# Nanobody mutations against toluene monooxygenase

The target was toluene monooxygenase from Pseudomonadota, possibly a single domain of it.

Target sequence: MALFPIIGRFEGDFVPHLCPVDTDDTMPVIAEKVAVHSVARRVPPNPDAQGYEVLVDGEVIAEDRTLGELNLAPLYWVDVRWKRA

Starting nanobody (VHH), numbered sequentially along the chain: EVQLVESGGGLVQPGGSLRLSCTASGMIPFILSMGWYRQAPGNQRELAATILSGGRIEYADSVKGRFTISRDKNTVYLQMNSLKPEDTAVYYCHLFYVDESLELLDYWGQGTQVTVSS

Folding the sequences together gives this model.
Amino acid sequence: MALFPIIGRFEGDFVPHLCPVDTDDTMPVIAEKVAVHSVARRVPPNPDAQGYEVLVDGEVIAEDRTLGELNLAPLYWVDVRWKRA
Amino acid sequence: EVQLVESGGGLVQPGGSLRLSCTASGMIPFILSMGWYRQAPGNQRELAATILSGGRIEYADSVKGRFTISRDKNTVYLQMNSLKPEDTAVYYCHLFYVDESLELLDYWGQGTQVTVSS
Repeated sequence: MALFPIIGRFEGDFVPHLCPVDTDDTMPVIAEKVAVHSVARRVPPNPDAQGYEVLVDGEVIAEDRTLGELNLAPLYWVDVRWKRA
Repeated sequence: EVQLVESGGGLVQPGGSLRLSCTASGMIPFILSMGWYRQAPGNQRELAATILSGGRIEYADSVKGRFTISRDKNTVYLQMNSLKPEDTAVYYCHLFYVDESLELLDYWGQGTQVTVSS
């Protein structure tokens, strides 16, 4: 487990954020750490959503994966959006 | 101080082509993205194309297949083909970067006018 910097971007928010995360964080934990900077700020809350999903290079990452398993470079772009039905 | 120098705009007929360029100068330790946003009169500024660190490219749906973005070091290019009147706008170069203090910062160019008219 170690601190790791990513560039988090929530769908619909123009502003990306430098987010310190942990290499042991699973995708739902990553998503919350990114979403907190955008949801109920530039992005309205979505009460009908069933959570978030995390994308790297345009591909949805399975929820049980950890950040460390992705072998990303520091400051890599990590996208988050409302989970689609 | 970071500066963006844009060029390549102008007046072109429908179906024509233009190539925009934008060079970033100054102390830029880590570029996160360079790209182009556009703003037509009466509209909000919108993404046209951007290239992210790591090489991922993003286009607005309205320009896919017609515009091609590329980057060489601190210079980004936008090749605009099959231009339409609705592409008429001021095109702004935009840079996201992380500075030496690990702060995420952005810069906008002055804008270059693209006019597509018969």

All structures and outcomes described here were predicted by a model, and none was measured experimentally.

(1) The mutant p.Arg56Glu + p.Val98Met was predicted to bind far more weakly than the starting design. Binder Arg56 had packed against target Asp57 and formed a salt bridge with Asp79, while binder Val98 had rested on target Leu75. The mutant could not be placed reliably. Glutamate may have been repelled by the aspartates, but its effect was not separable from that of methionine.

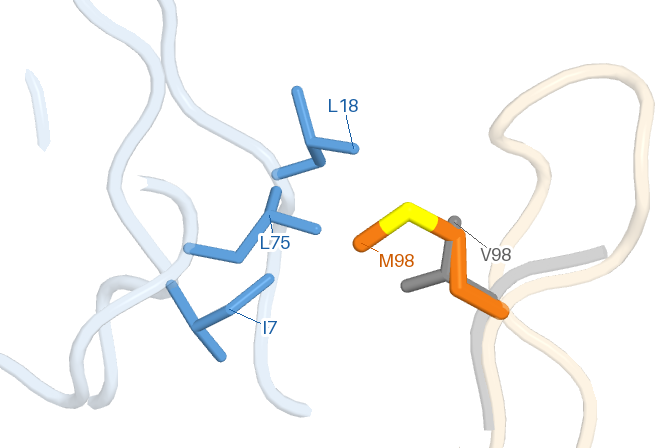
The p.Val98Met site overlaid on the earlier design's pose, with the old side chain in gray, the new one in orange and target Ile7, Leu18 and Leu75 in blue. Dashes in these pictures mark polar contacts in a single prediction; the text counts only contacts that most of the models share.

(2) With p.Leu32Tyr + p.Glu58Tyr, predicted affinity fell sharply. In CDR1, Leu32 had packed against target Ile7 and Trp77, with a backbone hydrogen bond to the latter; in CDR2, Glu58 had paired with target Arg9. No dependable binding mode emerged, perhaps because of crowding at position 32, loss of the salt bridge, or both.

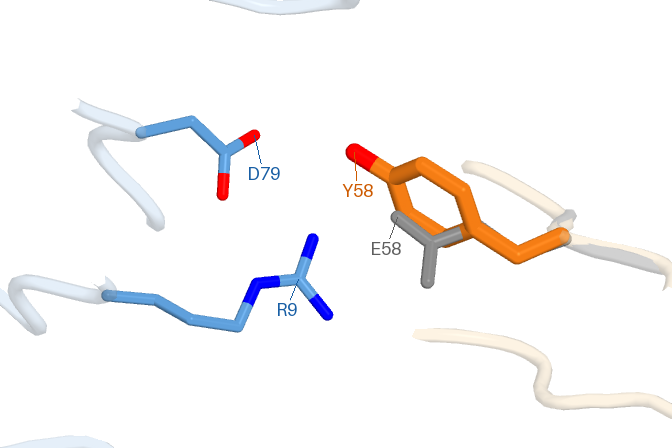
The p.Glu58Tyr site overlaid on the earlier pose, with target Arg9 and Asp79.

(3) The predicted effect of p.Ser53Asp + p.Val98Thr was strongly negative. Binder Ser53 had hydrogen-bonded to target Trp77, and binder Val98 had offered target Leu75 a nonpolar surface. The new contacts were uncertain, but the added charge and hydroxyl may have been costly to remove from water.

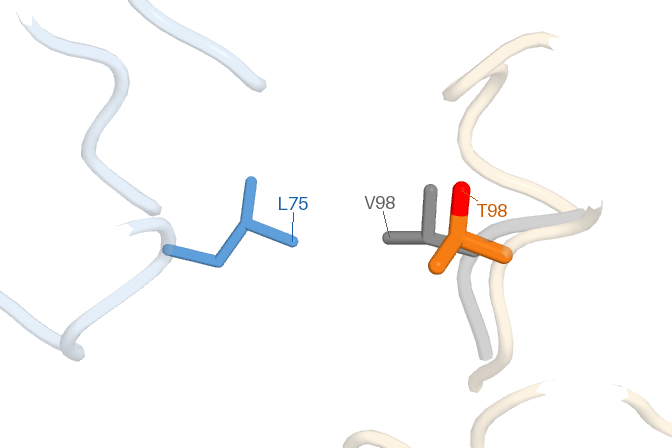
The p.Val98Thr site with target Leu75.

(4) On its own, p.Leu52Ser made the modelled interaction much weaker. Leu52 of CDR2 had lain against target Trp77, and with serine the nanobody had no well-defined placement. This suggested that the indole ring needed a larger, hydrophobic partner.

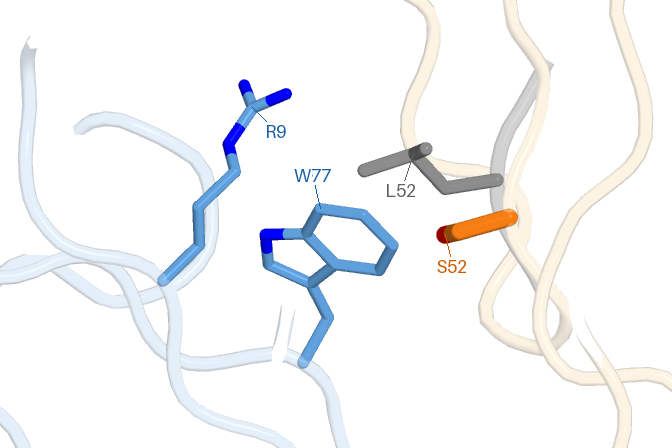
The p.Leu52Ser site with target Arg9 and Trp77.

(5) With p.Leu104Ile, predicted affinity rose above that of the starting design. The CDR3 leucine had packed against target Ile7, Pro16 and His17; isoleucine kept these contacts and also reached Leu18. Its branching, closer to the backbone, apparently suited this patch, although binder Val98 lost its packing on target Leu75. This mutant became the best design so far and the parent of the next mutant.

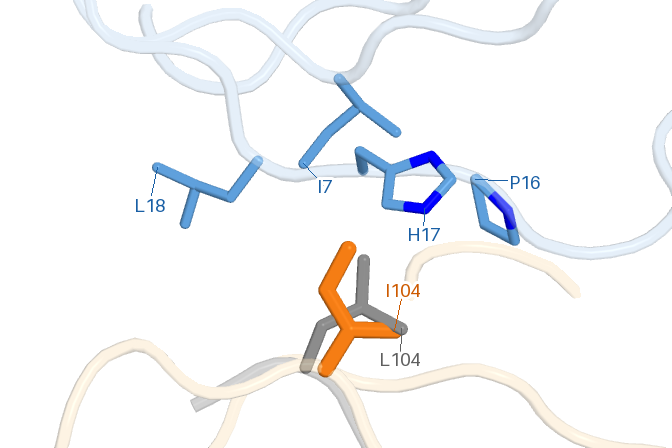
The p.Leu104Ile site with target Ile7, Pro16, His17 and Leu18.

(6) Added to that design, p.Arg56Leu + p.Phe96Tyr was predicted to weaken binding greatly. Leucine removed the positive charge that had faced target Asp57 and Asp79, and tyrosine put a hydroxyl on the CDR3 ring that had packed against target Phe14 and Pro16. Either could have been responsible, and the modelled complex was too uncertain to interpret.

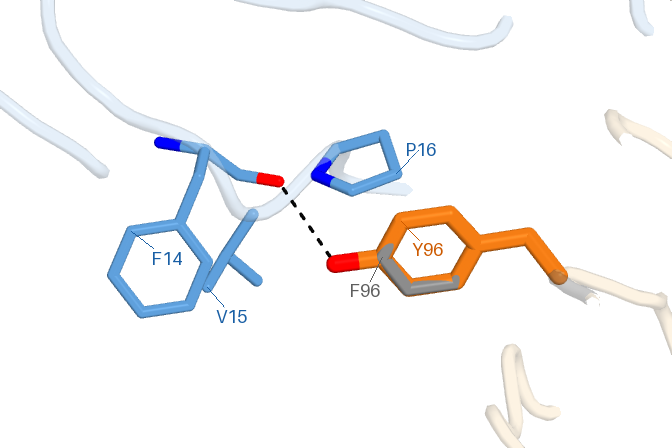
The p.Phe96Tyr site with target Phe14, Val15 and Pro16.

(7) The mutation p.Ser53Gly caused a large fall in predicted affinity. Glycine lost the serine's hydrogen bond to target Trp77 and only grazed that residue, although binder Ser33 now packed against it. The missing bond, possibly together with a more flexible CDR2, was a likely cause.

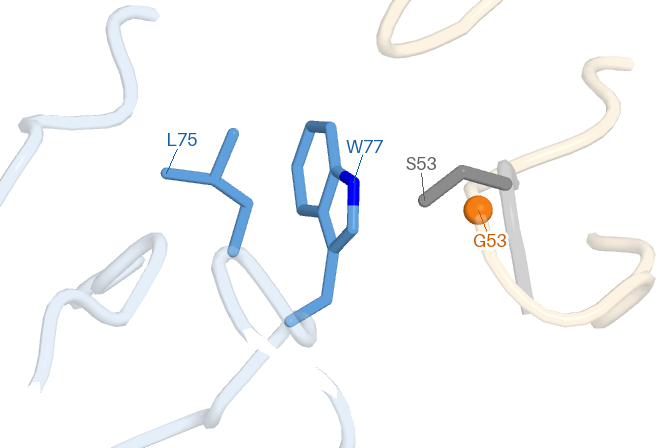
The p.Ser53Gly site with target Leu75 and Trp77.

(8) For p.Leu32Val + p.Leu52Ile, the modelled interaction got weaker. Both new side chains still met target Trp77, and Val32 kept target Ile7. However, the hydrogen bonds to Trp77 from the binder's residue 32 backbone and Ser53 disappeared, as did packing of binder Ile104 on target Pro16. Even conservative changes of shape seemed able to disturb nearby interactions.

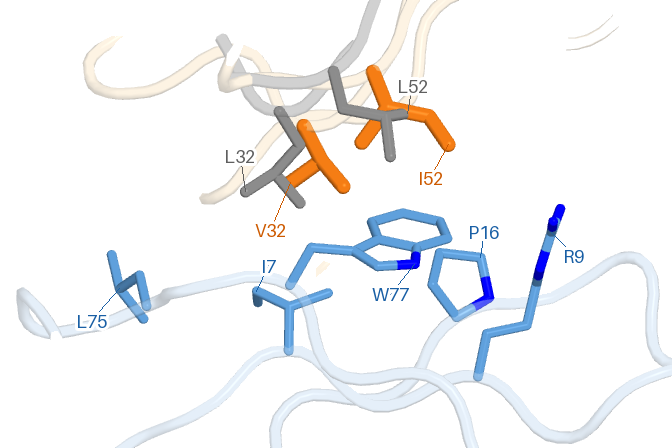
The p.Leu32Val + p.Leu52Ile sites with target Ile7, Arg9, Pro16, Leu75 and Trp77.

(9) The predicted effect of p.Ser53Phe was negative. The binder traded a hydrogen bond to target Trp77 for packing on target Leu75 and Tyr76. The decline was smaller than with glycine, so the ring may have partly compensated for the lost bond.

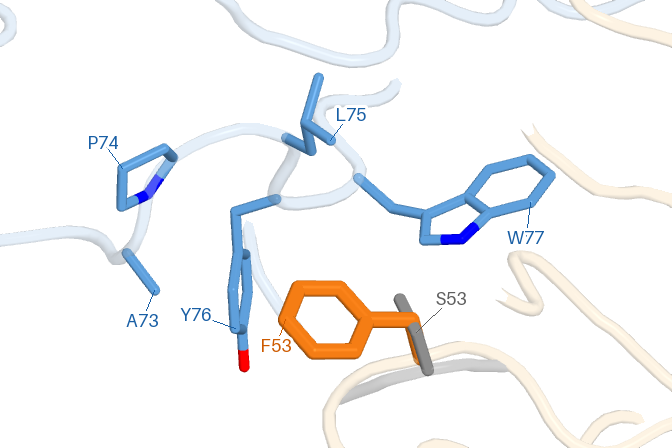
The p.Ser53Phe site with target Ala73, Pro74, Leu75, Tyr76 and Trp77.

(10) The pair p.Pro29Phe + p.Val98Leu was predicted to strengthen binding. In the best design so far, Val98 only skimmed target Ile7, Leu18 and Leu75, whereas the longer leucine restored packing on Leu75. Binder residue 29 made no consistent target contact before or after. Leu98 thus offered the more direct explanation, though an effect of Phe29 on CDR1 shape remained possible. Both mutations were carried forward with Ile104.

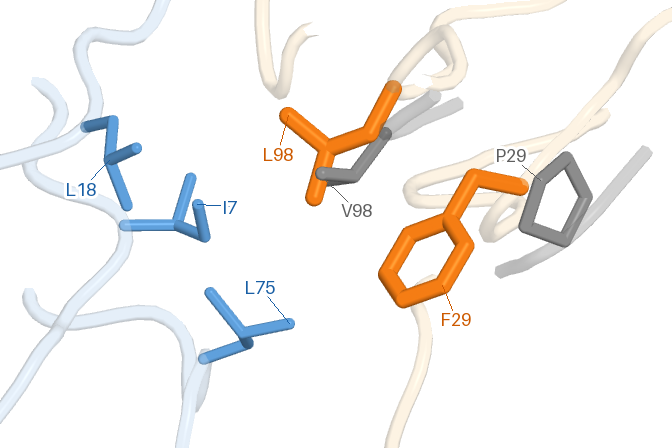
The p.Pro29Phe + p.Val98Leu sites with target Ile7, Leu18 and Leu75.

(11) With p.Leu52Lys + p.Phe96Leu, predicted affinity dropped steeply. Lys52 still lay against target Trp77 but brought a positive charge near target Arg9. Leu96 contacted Trp77 in place of target Phe14 and Pro16. Binder Tyr37 also lost its contact with Phe14, and binder Glu58 no longer paired with Arg9 or lay near target Asp79. Repulsion and lost aromatic packing may both have contributed.

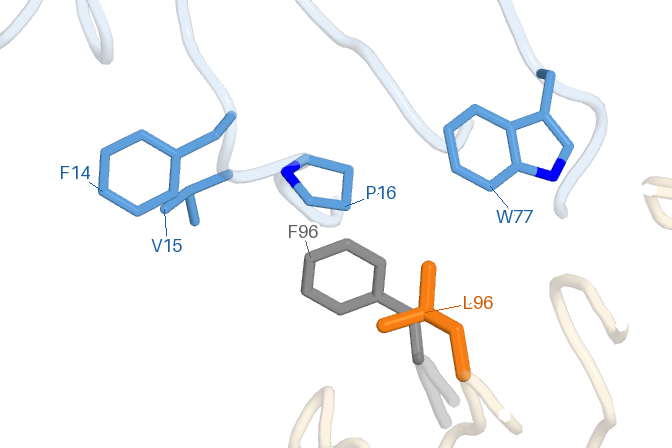
The p.Phe96Leu site with target Phe14, Val15, Pro16 and Trp77.

(12) In the p.Ser53Gly + p.Phe96Trp mutant, the modelled interaction became far weaker. Trp96 kept target Phe14 and Pro16 and added Val15, but Gly53 lost the hydrogen bond to target Trp77, and binder Leu98 came away from target Leu75. Because p.Ser53Gly alone had been very damaging, the result said little about tryptophan itself.

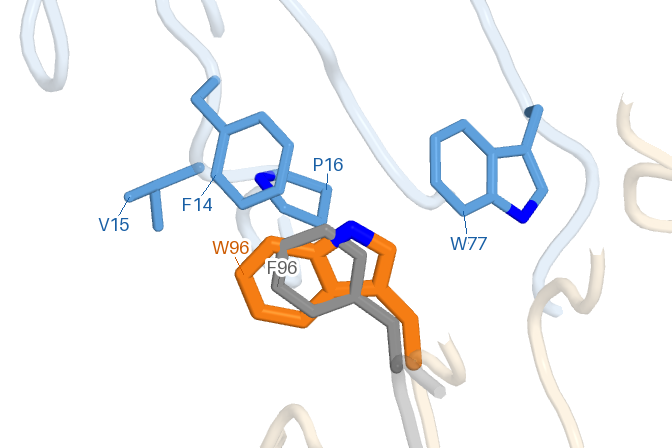
The p.Phe96Trp site with target Phe14, Val15, Pro16 and Trp77.

(13) The combination p.Ser53Trp + p.Arg56Asn had a strongly negative predicted effect. In the best design so far, Arg56 lay near target Arg9, packed against target Asp57 and hydrogen-bonded to its backbone. The shorter asparagine may not have reached Asp57, while bulky tryptophan replaced the serine bonded to target Trp77. No trustworthy structure was obtained to distinguish these explanations.

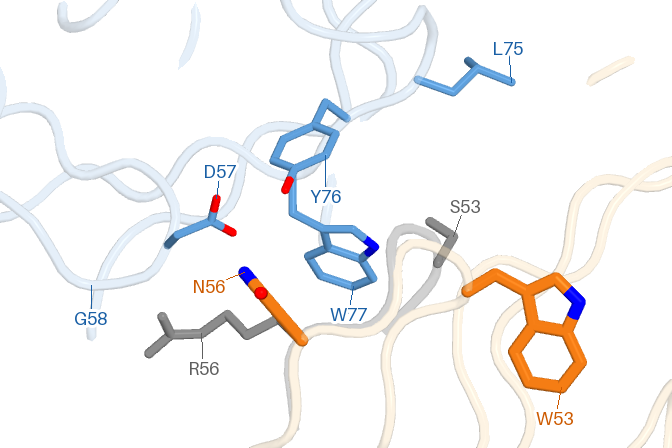
The p.Ser53Trp + p.Arg56Asn sites overlaid on the earlier pose, with target Asp57, Gly58, Leu75, Tyr76 and Trp77.

(14) For p.Leu52Lys + p.Ile104Leu, predicted affinity fell a long way. Lys52 kept its packing on target Trp77 and gained a salt bridge with target Asp79, but again approached the like-charged Arg9. Restoring leucine at binder position 104 gave up target Leu18, undoing an earlier gain. The new salt bridge apparently could not offset these changes.

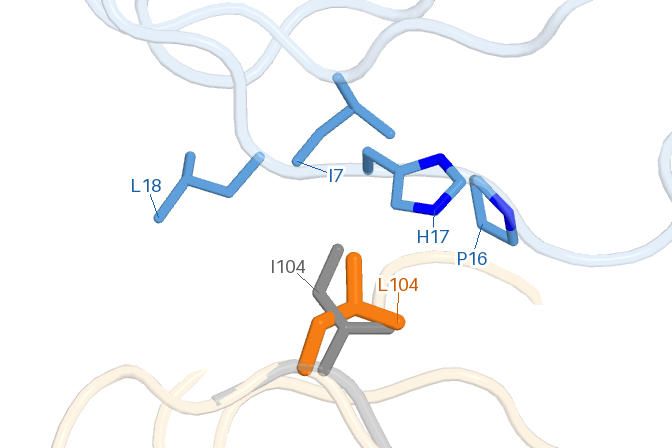
The p.Ile104Leu site with target Ile7, Pro16, His17 and Leu18.

(15) The charge reversal p.Glu100Arg left predicted affinity essentially unchanged. Neither side chain at this CDR3 position engaged the target consistently, which probably explained the indifference. The mutation was not retained.

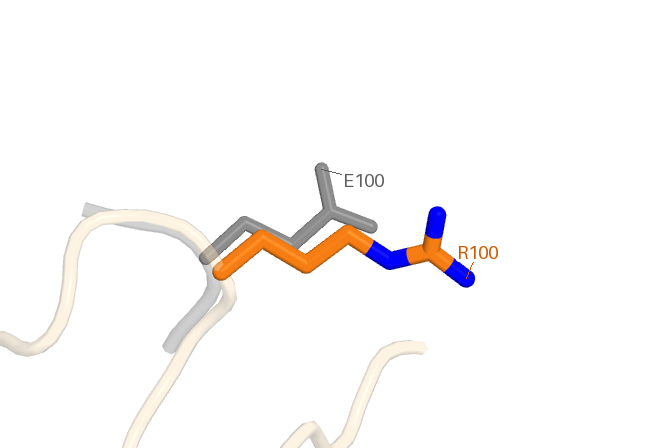
The p.Glu100Arg site, with no target residue near enough to be drawn.

(16) The mutation p.Ser33Val was predicted to weaken binding severely. Valine, like serine, touched target Trp77, but binder Leu32 lost its packing and backbone hydrogen bond there, and binder Ser53 lost its hydrogen bond too. New contacts of Leu32 with target Pro16 and of binder Phe96 with target Val15 suggested that the branched side chain had shifted the nanobody's seating.

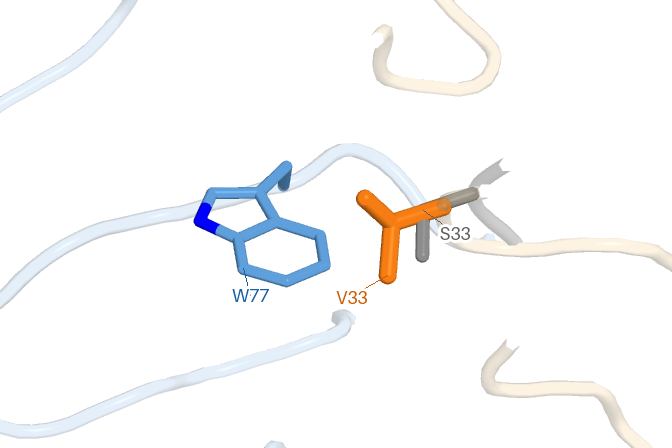
The p.Ser33Val site with target Trp77.

(17) With p.Gly54Leu, the modelled interaction got much weaker. Gly54 of CDR2 had only brushed target Tyr76, and the mutant had no reliable placement, so contacts did not explain the result. A branched, wholly nonpolar side chain may have fitted poorly there.

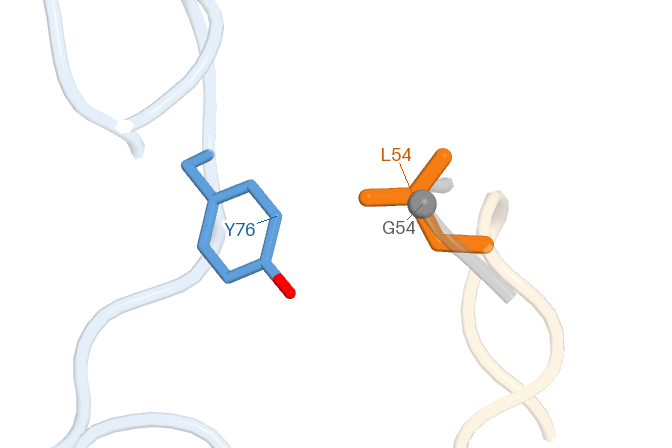
The p.Gly54Leu site with target Tyr76.

(18) The predicted effect of p.Phe96Glu was large and negative. The binder's ring had covered target Phe14 and Pro16, and no convincing complex was modelled without it. A carboxylate was presumably a poor match for that nonpolar surface.

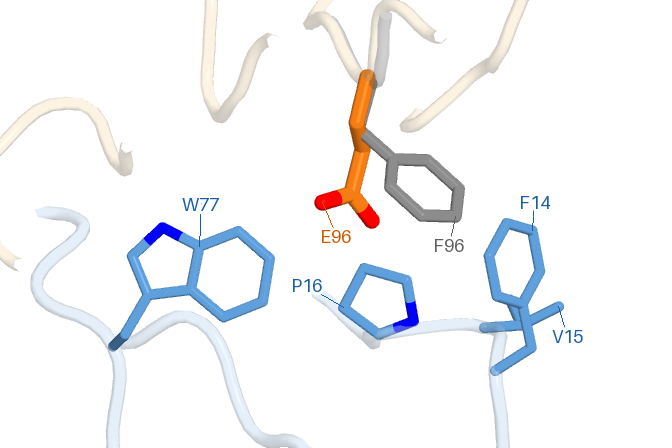
The p.Phe96Glu site overlaid on the earlier pose, with target Phe14, Val15, Pro16 and Trp77.

(19) With p.Gly54Gln + p.Ser101Gly, predicted affinity rose. Where glycine had scarcely reached the target, Gln54 packed against target Tyr76 and Trp77 and hydrogen-bonded to target Asp57 and the Trp77 backbone. Its amide could make bonds unavailable to leucine, which may explain their opposite outcomes. Binder residue 101 had no persistent target contact in either form, but an indirect contribution was not excluded. Both mutations were kept.

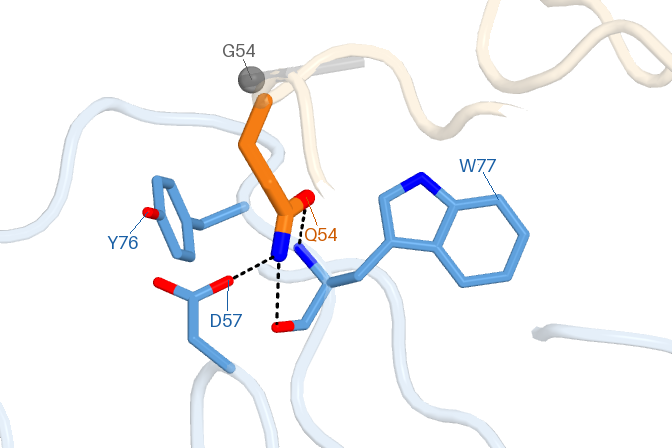
The p.Gly54Gln site with target Asp57, Tyr76 and Trp77.

The best design overall was p.Pro29Phe + p.Gly54Gln + p.Val98Leu + p.Ser101Gly + p.Leu104Ile. Its interface was modelled with confidence, and its predicted binding was far stronger than that of the starting nanobody.

Final sequence: EVQLVESGGGLVQPGGSLRLSCTASGMIFFILSMGWYRQAPGNQRELAATILSQGRIEYADSVKGRFTISRDKNTVYLQMNSLKPEDTAVYYCHLFYLDEGLEILDYWGQGTQVTVSS

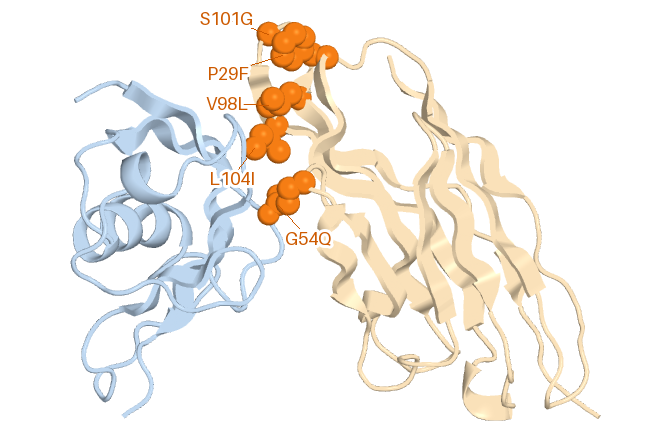
The whole final complex, with the target in pale blue, the binder in pale orange and side chains that differ from the start as orange spheres.

The predictions favored a binder that fitted closely around target Trp77, with leucines at positions 32 and 52 for packing, a small serine at 33 and a hydrogen-bonding serine at 53. Nonpolar and aromatic contacts extended this core: binder Phe30 and Leu98 met target Leu75, binder Ile104 met target Pro16, His17 and Leu18, and binder Phe96 covered target Phe14 and Pro16, joined at Phe14 by binder Tyr37 and His94. At the polar edge, the favored design placed Gln54 and Arg56 against target Asp57 and paired Glu58 with target Arg9, although these binder residues were only tested alongside other mutations.

Taken singly, the changes that the predictions disfavored were valine at binder position 33, serine at 52, glycine or phenylalanine at 53, leucine at 54 and glutamate at 96. Double mutants also argued, less directly, against lysine at 52, near target Arg9. Overall, the predictions favored refining aliphatic shape in CDR3 and adding a long, neutral, hydrogen-bonding side chain in CDR2, while leaving the packing and hydrogen bonds around target Trp77 intact.